# Ranking minibinder variants against CyaY

The target is the iron-sulfur cluster assembly protein CyaY from Ralstonia nicotianae.

Target sequence: MPPLTESEFLALADAELGRIERTVERAADEVDADIEIGRVGNVLTLEFDDGSKIIINSQTPMQELWVAARAGGFHFRRNDGRWVDTRSGEELYVALSRYVSQQSEVDVTLVAD

Starting binder: SLSEEEWDRIFDSNWAYILSYLENRGLPEYNDKEEVRRLMKKKGVDPSDPEALERFAEELRKQ

The two are predicted to dock like this:
Amino acid sequence: MPPLTESEFLALADAELGRIERTVERAADEVDADIEIGRVGNVLTLEFDDGSKIIINSQTPMQELWVAARAGGFHFRRNDGRWVDTRSGEELYVALSRYVSQQSEVDVTLVAD
Amino acid sequence: SLSEEEWDRIFDSNWAYILSYLENRGLPEYNDKEEVRRLMKKKGVDPSDPEALERFAEELRKQ
């Protein structure tokens, strides 16, 4: 599979961070969960009521999105138009739903728009 | 293998991730960027490899 150019990766990663942000905002509203969302450049931070965080950032040299959550550290790579965990193959929003649910302590389902 | 410049760039751009990861692994005292940089370099930890970071955290917990 040909690698993305750096410019292509940056555009896709930026769009995905924005999509994650909007998706988390919507899902948190739907279940009345308190999730504070901040974004600085390529780093998206979710902060939960208990003070714990999920950090989601792009890493250009590896062409990956990295997620640090209570569950662990995870790396996602784009494959066939989706972002999938480089070790498990799990799809990004399925994984994020699990991580967010664990740290918000309510069932949160994230569905990308 | 990563050059020192590439190593530092990945570490710097990924510091928020590393800090949160260590906190989530029960290691909140490892919160000083330059000390963690020094320690990861000393132990030869590749900041781009999630398994390397996992091993690093496990080693720290055993101390």

All structures and binding outcomes here are computed, not measured.

## Round 1

Are aspartate in place of Ser13 and isoleucine in place of Ala16, both in the binder's first helix, favourable for binding?

Prediction: Neutral. Ile16 settles against target Ile55, while Asp13 loses serine's hydrogen bond to target Gln59, so gain and loss may cancel. Only improvements carry forward, and the starting binder remains the running best.

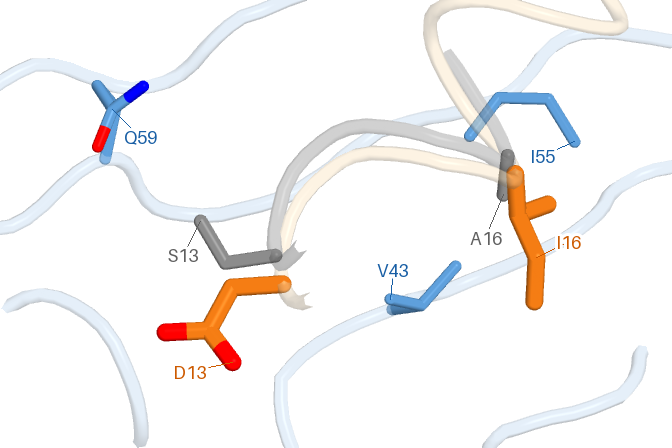
Aspartate in place of Ser13 and isoleucine in place of Ala16 (old side chains gray, new orange), with target Val43, Ile55 and Gln59 in blue. Throughout, dashed lines are the polar contacts of just the one model drawn; the discussion ignores those that don't recur across predictions.

## Round 2

Do serine in place of Tyr21, asparagine in place of Arg25 and leucine in place of Pro50 make a better, worse or equivalent binder?

Prediction: A worse binder. The shorter side chains give up Tyr21's contact with target Gly72 and Gly73 and Arg25's hydrogen bond to the target's Arg70 backbone. Leu50, in the third helix, reaches target Gly73, Phe74 and His75, apparently without compensating.

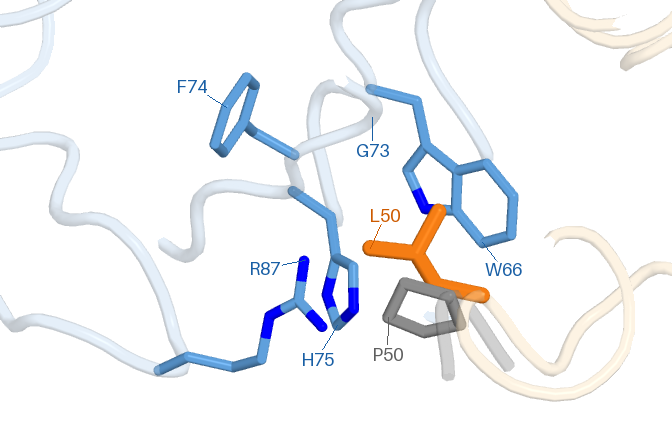
Leucine in place of Pro50, with target Gly73, Phe74, His75 and Arg87.

## Round 3

How does the variant with isoleucine in place of Asn14 bind compared with the running best?

Prediction: It is expected to bind more weakly. Asn14 hydrogen-bonds to target Asn57 and rests against target Trp66. Isoleucine's branched, nonpolar side chain cannot make that bond and may fit poorly, but no reliable complex emerges to confirm either explanation.

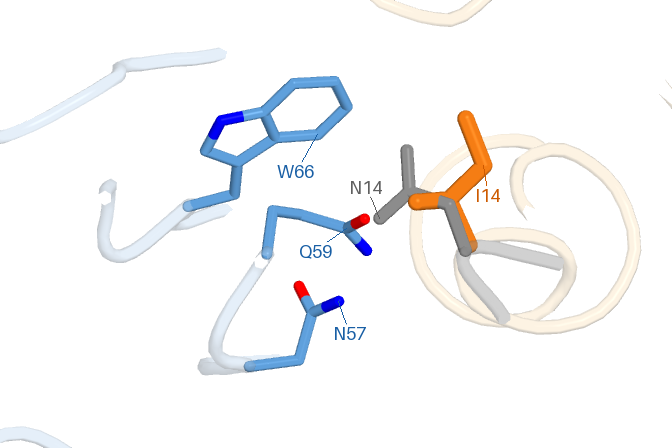
Isoleucine in place of Asn14, with target Asn57, Gln59 and Trp66.

## Round 4

Does asparagine in place of both Tyr17 and Pro50 leave the binder better or worse off?

Prediction: Worse. Tyr17 lies across target Trp66, Val67 and Ala68 and hydrogen-bonds to the target's Phe74 backbone, while Pro50 meets target His75 and Arg87. Small polar side chains probably cover these surfaces poorly, although the variant's placement is too uncertain to tell.

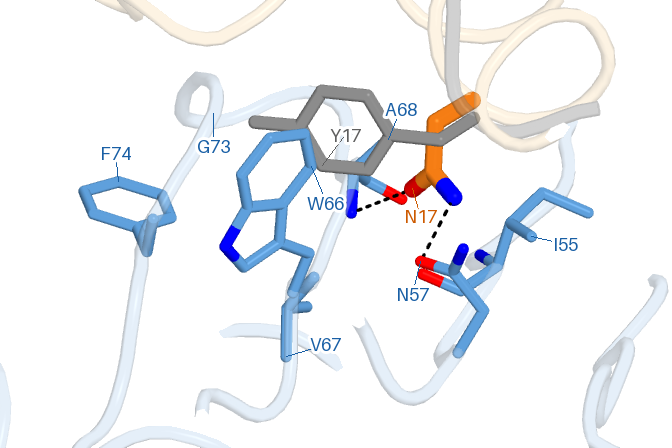
Asparagine in place of Tyr17, with target Trp66, Val67, Ala68 and Phe74.

## Round 5

Is the version with phenylalanine in place of Tyr21 and leucine in place of Pro50 a better binder than the running best?

Prediction: No, they are on par. Phe21 keeps a ring against target Gly73. Leu50 retains proline's partners, target His75 and Arg87, and also reaches that glycine. Both seem adequate nonpolar substitutes.

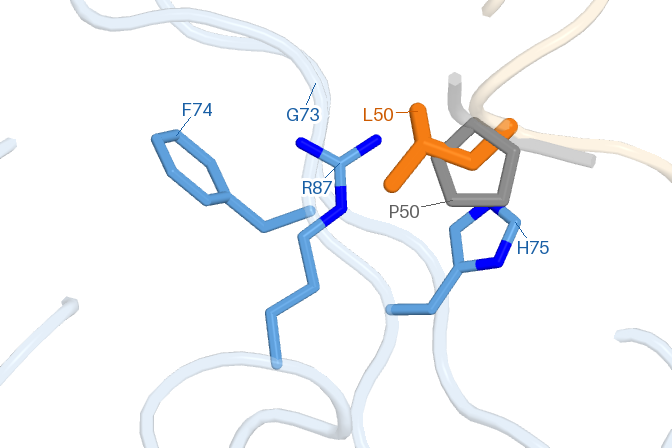
Leucine in place of Pro50, with target Gly73, His75 and Arg87.

## Round 6

Are valine in place of Arg25 and tyrosine in place of Glu54 favourable changes to the binder?

Prediction: No, unfavourable. Val25 cannot reproduce arginine's hydrogen bond to the target's Arg70 backbone. In the third helix, uncharged Tyr54 only grazes target Arg87, where glutamate makes a salt bridge. Either loss could contribute.

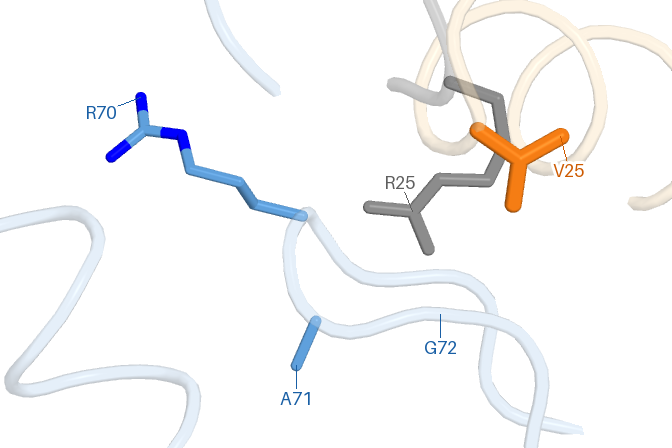
Valine in place of Arg25, with target Arg70, Ala71 and Gly72.

## Round 7

Does valine in place of Tyr21 give a better, worse or equivalent binder?

Prediction: A worse binder. Tyrosine's ring covers target Gly72 and Gly73, which short, branched valine may struggle to reach. The variant has no dependable bound arrangement, so the cause stays open.

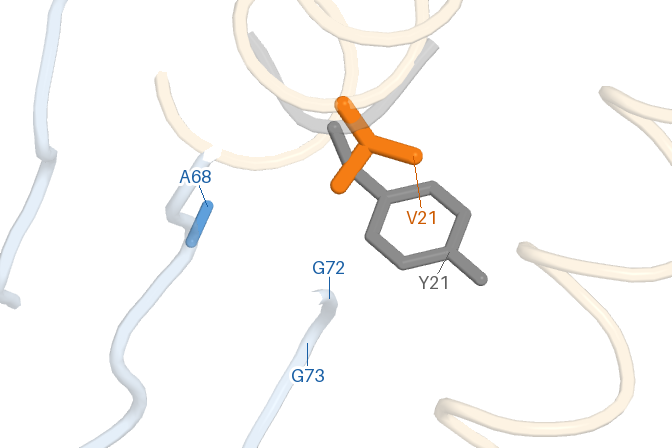
Valine in place of Tyr21, with target Ala68, Gly72 and Gly73.

## Round 8

How does the binder fare with isoleucine in place of Tyr17 and tryptophan in place of Pro47?

Prediction: Its modelled binding is weaker than the running best's. Isoleucine removes the ring lying on target Trp66 and the hydroxyl available to the target's Phe74 backbone. Pro47, in a binder loop, has only a glancing contact to lose. That casts suspicion on position 17, but the new complex is unreliable and tryptophan's bulk could also interfere.

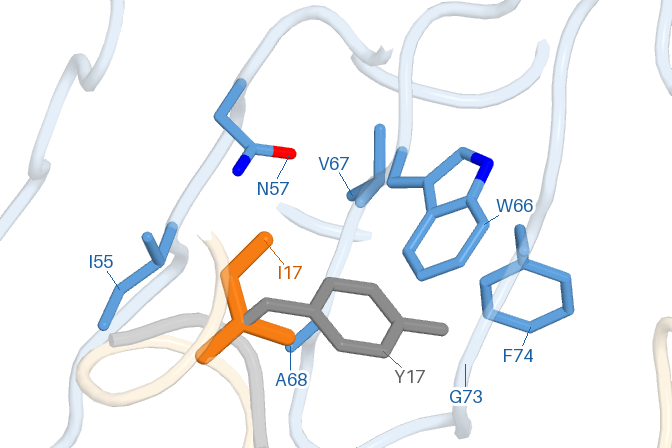
Isoleucine in place of Tyr17, with target Trp66, Ala68 and Phe74.

## Round 9

Does serine in place of Tyr21, on its own, leave the binder better or worse off?

Prediction: Neither; computed binding is about equal. Ser21 leaves target Gly72 and Gly73 and merely brushes target Ala68. The ring thus appears dispensable, so its loss alone cannot explain round 7, and the setback in round 2 probably involves the other replacements.

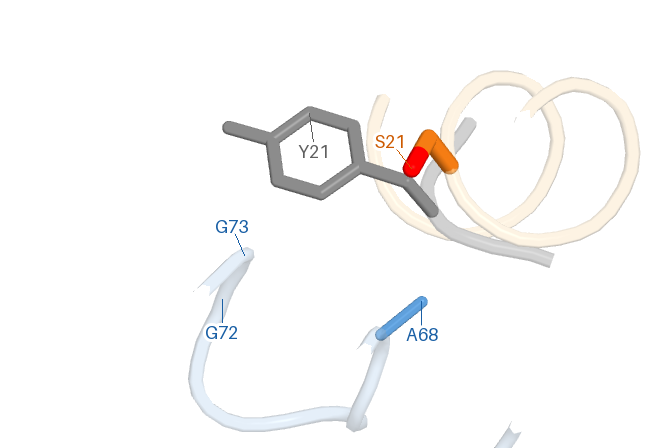
Serine in place of Tyr21, with target Ala68, Gly72 and Gly73.

## Round 10

Is the version with glutamate in place of Ser13 and valine in place of Ser20 a better binder than the running best?

Prediction: Yes, it is the better binder. Val20 keeps serine's contact with target Ile55 and adds target Lys53, whose long hydrocarbon stem plausibly suits a nonpolar neighbour. Glu13 loses the hydrogen bond to target Gln59 and only skims that region. Neither replacement is isolated, and both enter the new running best.

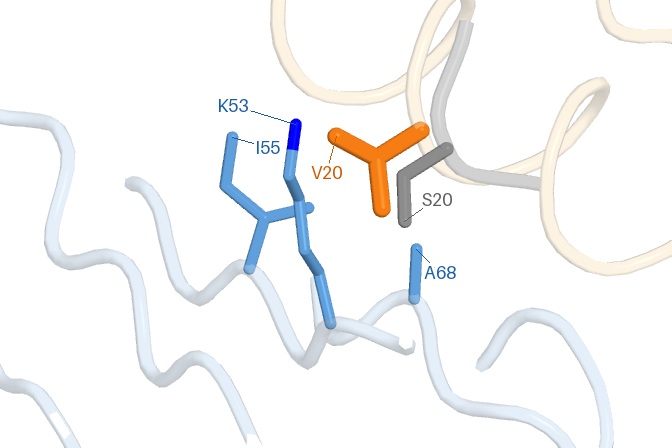
Valine in place of Ser20, with target Lys53, Ile55 and Ala68.

## Round 11

Are glutamate in place of Arg9 and phenylalanine in place of Tyr21 favourable for the binder?

Prediction: Neutral, neither favourable nor harmful. Position 9, early in the first helix, trades a salt bridge with target Glu6 for contact with target Pro61. Phe21 still covers target Gly72 and Gly73, suggesting that this contact needs no hydroxyl.

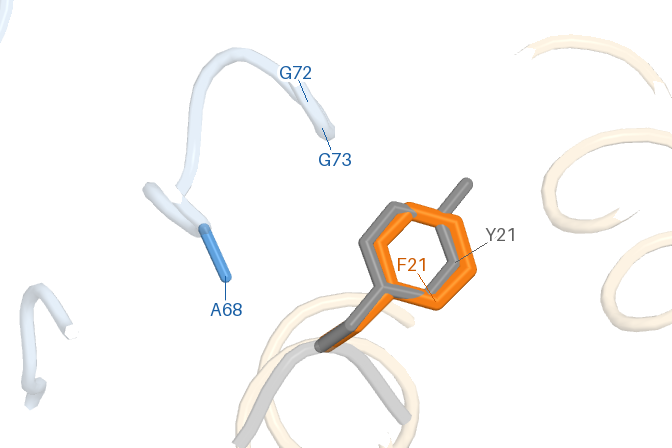
Phenylalanine in place of Tyr21, with target Ala68, Gly72 and Gly73.

## Round 12

With aspartate in place of Tyr21 and serine in place of Glu54, is the binder better, worse or equivalent?

Prediction: Equivalent. Asp21 makes only faint contact with target Ala68 and Gly73, and Ser54 drops the salt bridge to target Arg87. Neither the ring nor that bridge seems essential, though a new hydrogen bond from binder Tyr17 to target His75 may compensate.

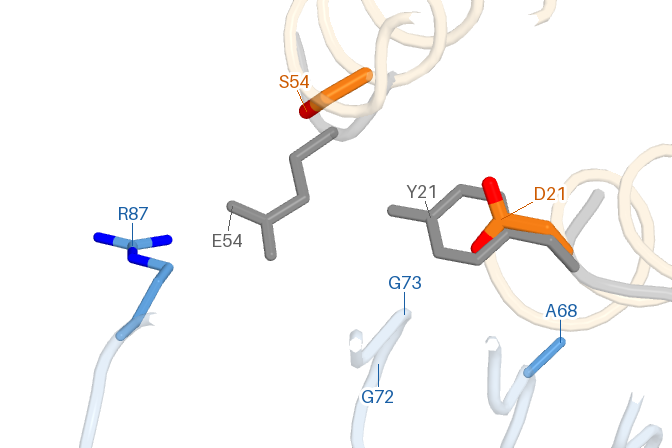
Aspartate in place of Tyr21 and serine in place of Glu54, with target Ala68, Gly73 and Arg87.

## Round 13

How does the variant with glutamate in place of Val20 bind compared with the running best?

Prediction: It is expected to bind more tightly, and becomes the running best. Glu20 keeps contact with target Lys53 and Ile55 and extends to target Ala68, while binder Tyr17 gains a hydrogen bond to target His75. Greater reach may help, as may the lysine's opposite charge, although no salt bridge appears.

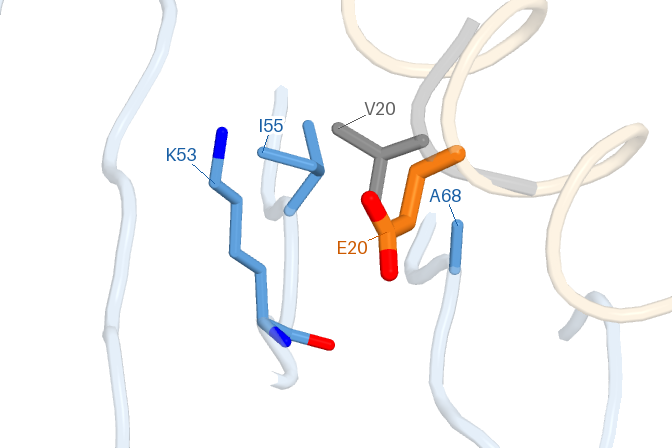
Glutamate in place of Val20, with target Lys53, Ile55 and Ala68.

## Round 14

Does aspartate in place of Glu51, in the third helix, leave the binder better or worse off?

Prediction: Worse. Asp51 turns a marginal contact with target Arg87 into a salt bridge, but binder Glu20 loses target Lys53 and binder Pro50 loses target Trp66. Other contacts come and go, and the balance does not clearly explain the result.

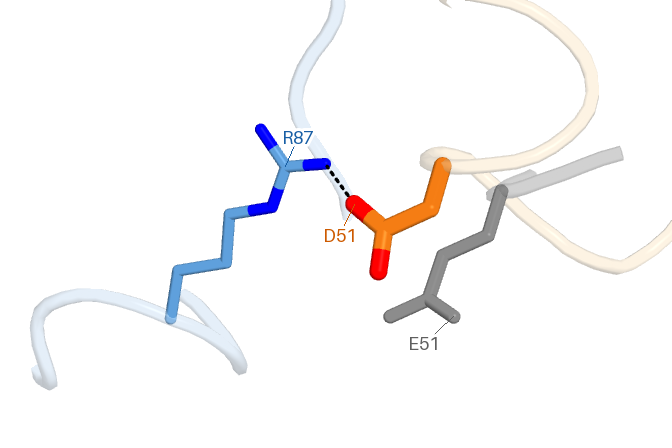
Aspartate in place of Glu51, with target Arg87.

## Round 15

Is the version with glycine in place of Asn14, valine in place of Glu20 and aspartate in place of Glu51 a better binder than the running best?

Prediction: Yes, far better, and all three carry forward. Gly14 gives up hydrogen bonds to target Asn57 and Gln59, Val20 keeps glutamate's partners, and Asp51 forms a salt bridge with target Arg87 as binder Glu54 loses its own. Binder Ile10 gains a backbone hydrogen bond to target Gln59 and contact with target Met62.

Removing the side chain at position 14 may let the helix sit closer, which would fit isoleucine's poor showing there. Val20 and Asp51 each lose to glutamate in earlier single comparisons, but glycine is untested alone, so the gain belongs to the combination.

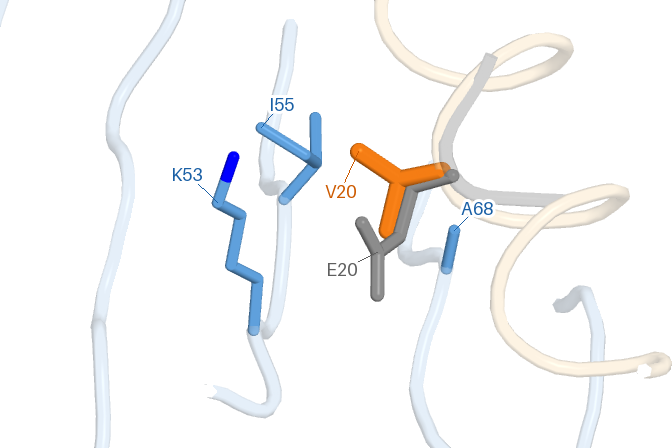
Valine in place of Glu20, with target Lys53, Ile55 and Ala68.

## Round 16

Are proline in place of Ala16, phenylalanine in place of Tyr21 and leucine in place of Pro50 favourable for the binder?

Prediction: Neutral. Pro16 keeps target Val43 and adds target Asn57, though proline can strain a helix. Phe21 and Leu50 make the same contacts as in round 5. Binder Tyr17 loses its hydrogen bonds to target Phe74 and His75, perhaps offsetting the added packing.

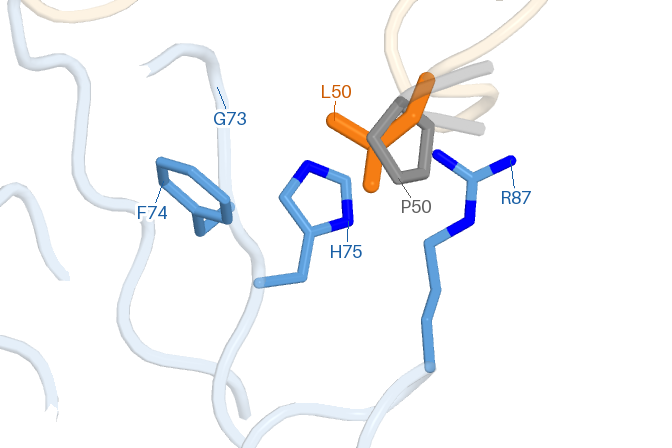
Leucine in place of Pro50, with target Gly73, Phe74, His75 and Arg87.

## Round 17

In the present running best, does valine in place of Tyr21 give a better, worse or equivalent binder?

Prediction: Equivalent. The ring's cover of target Gly72 and Gly73 gives way to a light touch on target Ala68 and Gly73. The same replacement is harmful in round 7, so the rest of the interface may now be secure enough to tolerate it.

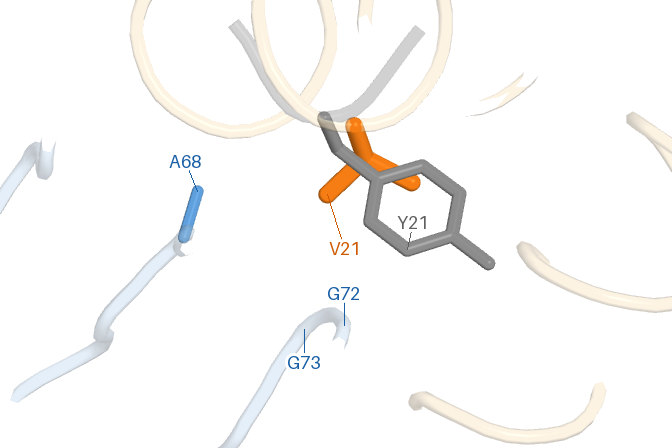
Valine in place of Tyr21, with target Ala68, Gly72 and Gly73.

## Round 18

How does the binder fare with methionine in place of Tyr17, tryptophan in place of Glu23 and glutamate in place of Pro50?

Prediction: Its modelled binding is far weaker than the running best's. Met17 retains only target Trp66 and Ala68 and loses tyrosine's hydrogen bonds. Trp23, in the first helix, leans more fully on target Lys53. Glu50 gains hydrogen bonds and a salt bridge to target Arg87, but approaches the like charge of target Asp85. Losing tyrosine is a plausible cause, possibly compounded by that repulsion.

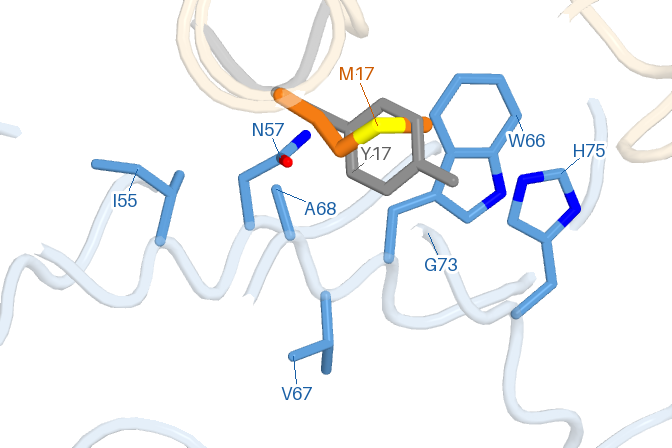
Methionine in place of Tyr17, with target Trp66, Val67, Ala68 and His75.

## Round 19

Do aspartate in place of Tyr17, tyrosine in place of Val20 and valine in place of Ser48 leave the binder better or worse off?

Prediction: Far worse. Asp17 hydrogen-bonds to the target's Ala68 backbone but loses target Gly73, Phe74 and His75, and its charge probably suits the nonpolar patch poorly. In the binder's loop, Val48 keeps target Met62 but loses a backbone hydrogen bond to target His75. Tyr20 adds a hydrogen bond to the target's Lys53 backbone without rescuing the combination.

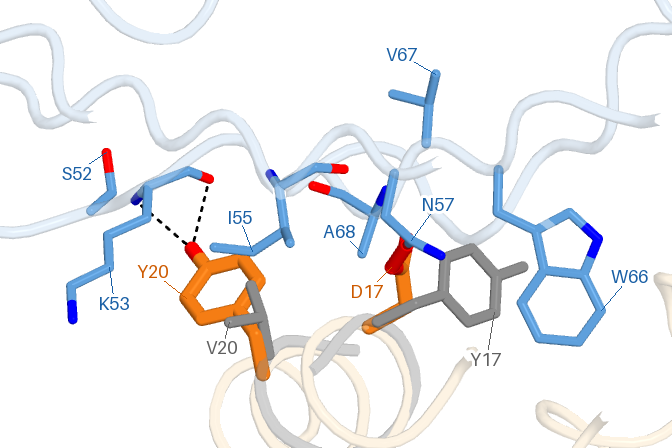
Aspartate in place of Tyr17 and tyrosine in place of Val20, with target Lys53, Ile55, Trp66 and Ala68.

## What the predictions favour

The overall best is the round 15 design, predicted to bind far better than the start and differing from it by Glu13, Gly14, Val20 and Asp51.

Final binder: SLSEEEWDRIFDEGWAYILVYLENRGLPEYNDKEEVRRLMKKKGVDPSDPDALERFAEELRKQ

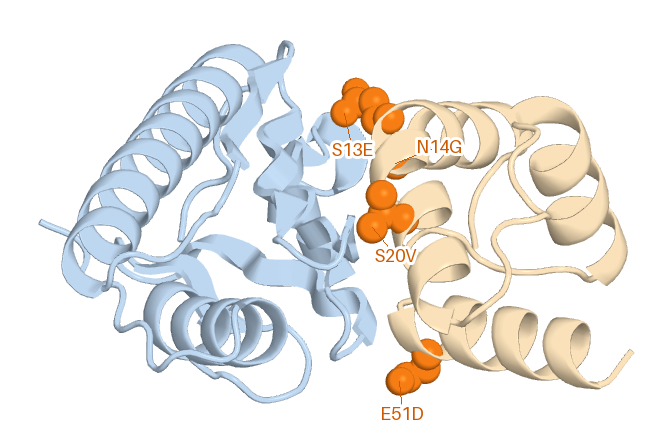
The whole final complex, with the target pale blue, the binder pale orange and side chains that differ from the start as orange spheres.

The predictions favour a first helix lying along the target's strands, centred on binder Tyr17. Its ring covers the patch around target Trp66, Val67 and Ala68, and it hydrogen-bonds to target His75 and the Phe74 backbone. Every variant lacking it fares worse, though each also carries other replacements.

Nearby, the favoured combination has glycine at binder position 14 and valine at 20, against target Lys53, Ile55 and Ala68, where glutamate also serves well. Binder Ile10 supplies nonpolar contact with target Pro61, Met62 and Trp66, while binder Glu13 and Asn24 hydrogen-bond to target Thr60 and Ala69 respectively. Position 21 is permissive, although tolerance of valine depends on the surrounding design.

A second patch sets binder Ser48, Pro50 and Asp51 against target Met62, His75 and Arg87. Proline or leucine is acceptable at 50, and aspartate at 51 is favoured only in combination. The predictions argue against replacing Tyr17, putting isoleucine at 14 and, less certainly, shortening Arg25 or placing a polar side chain at 50.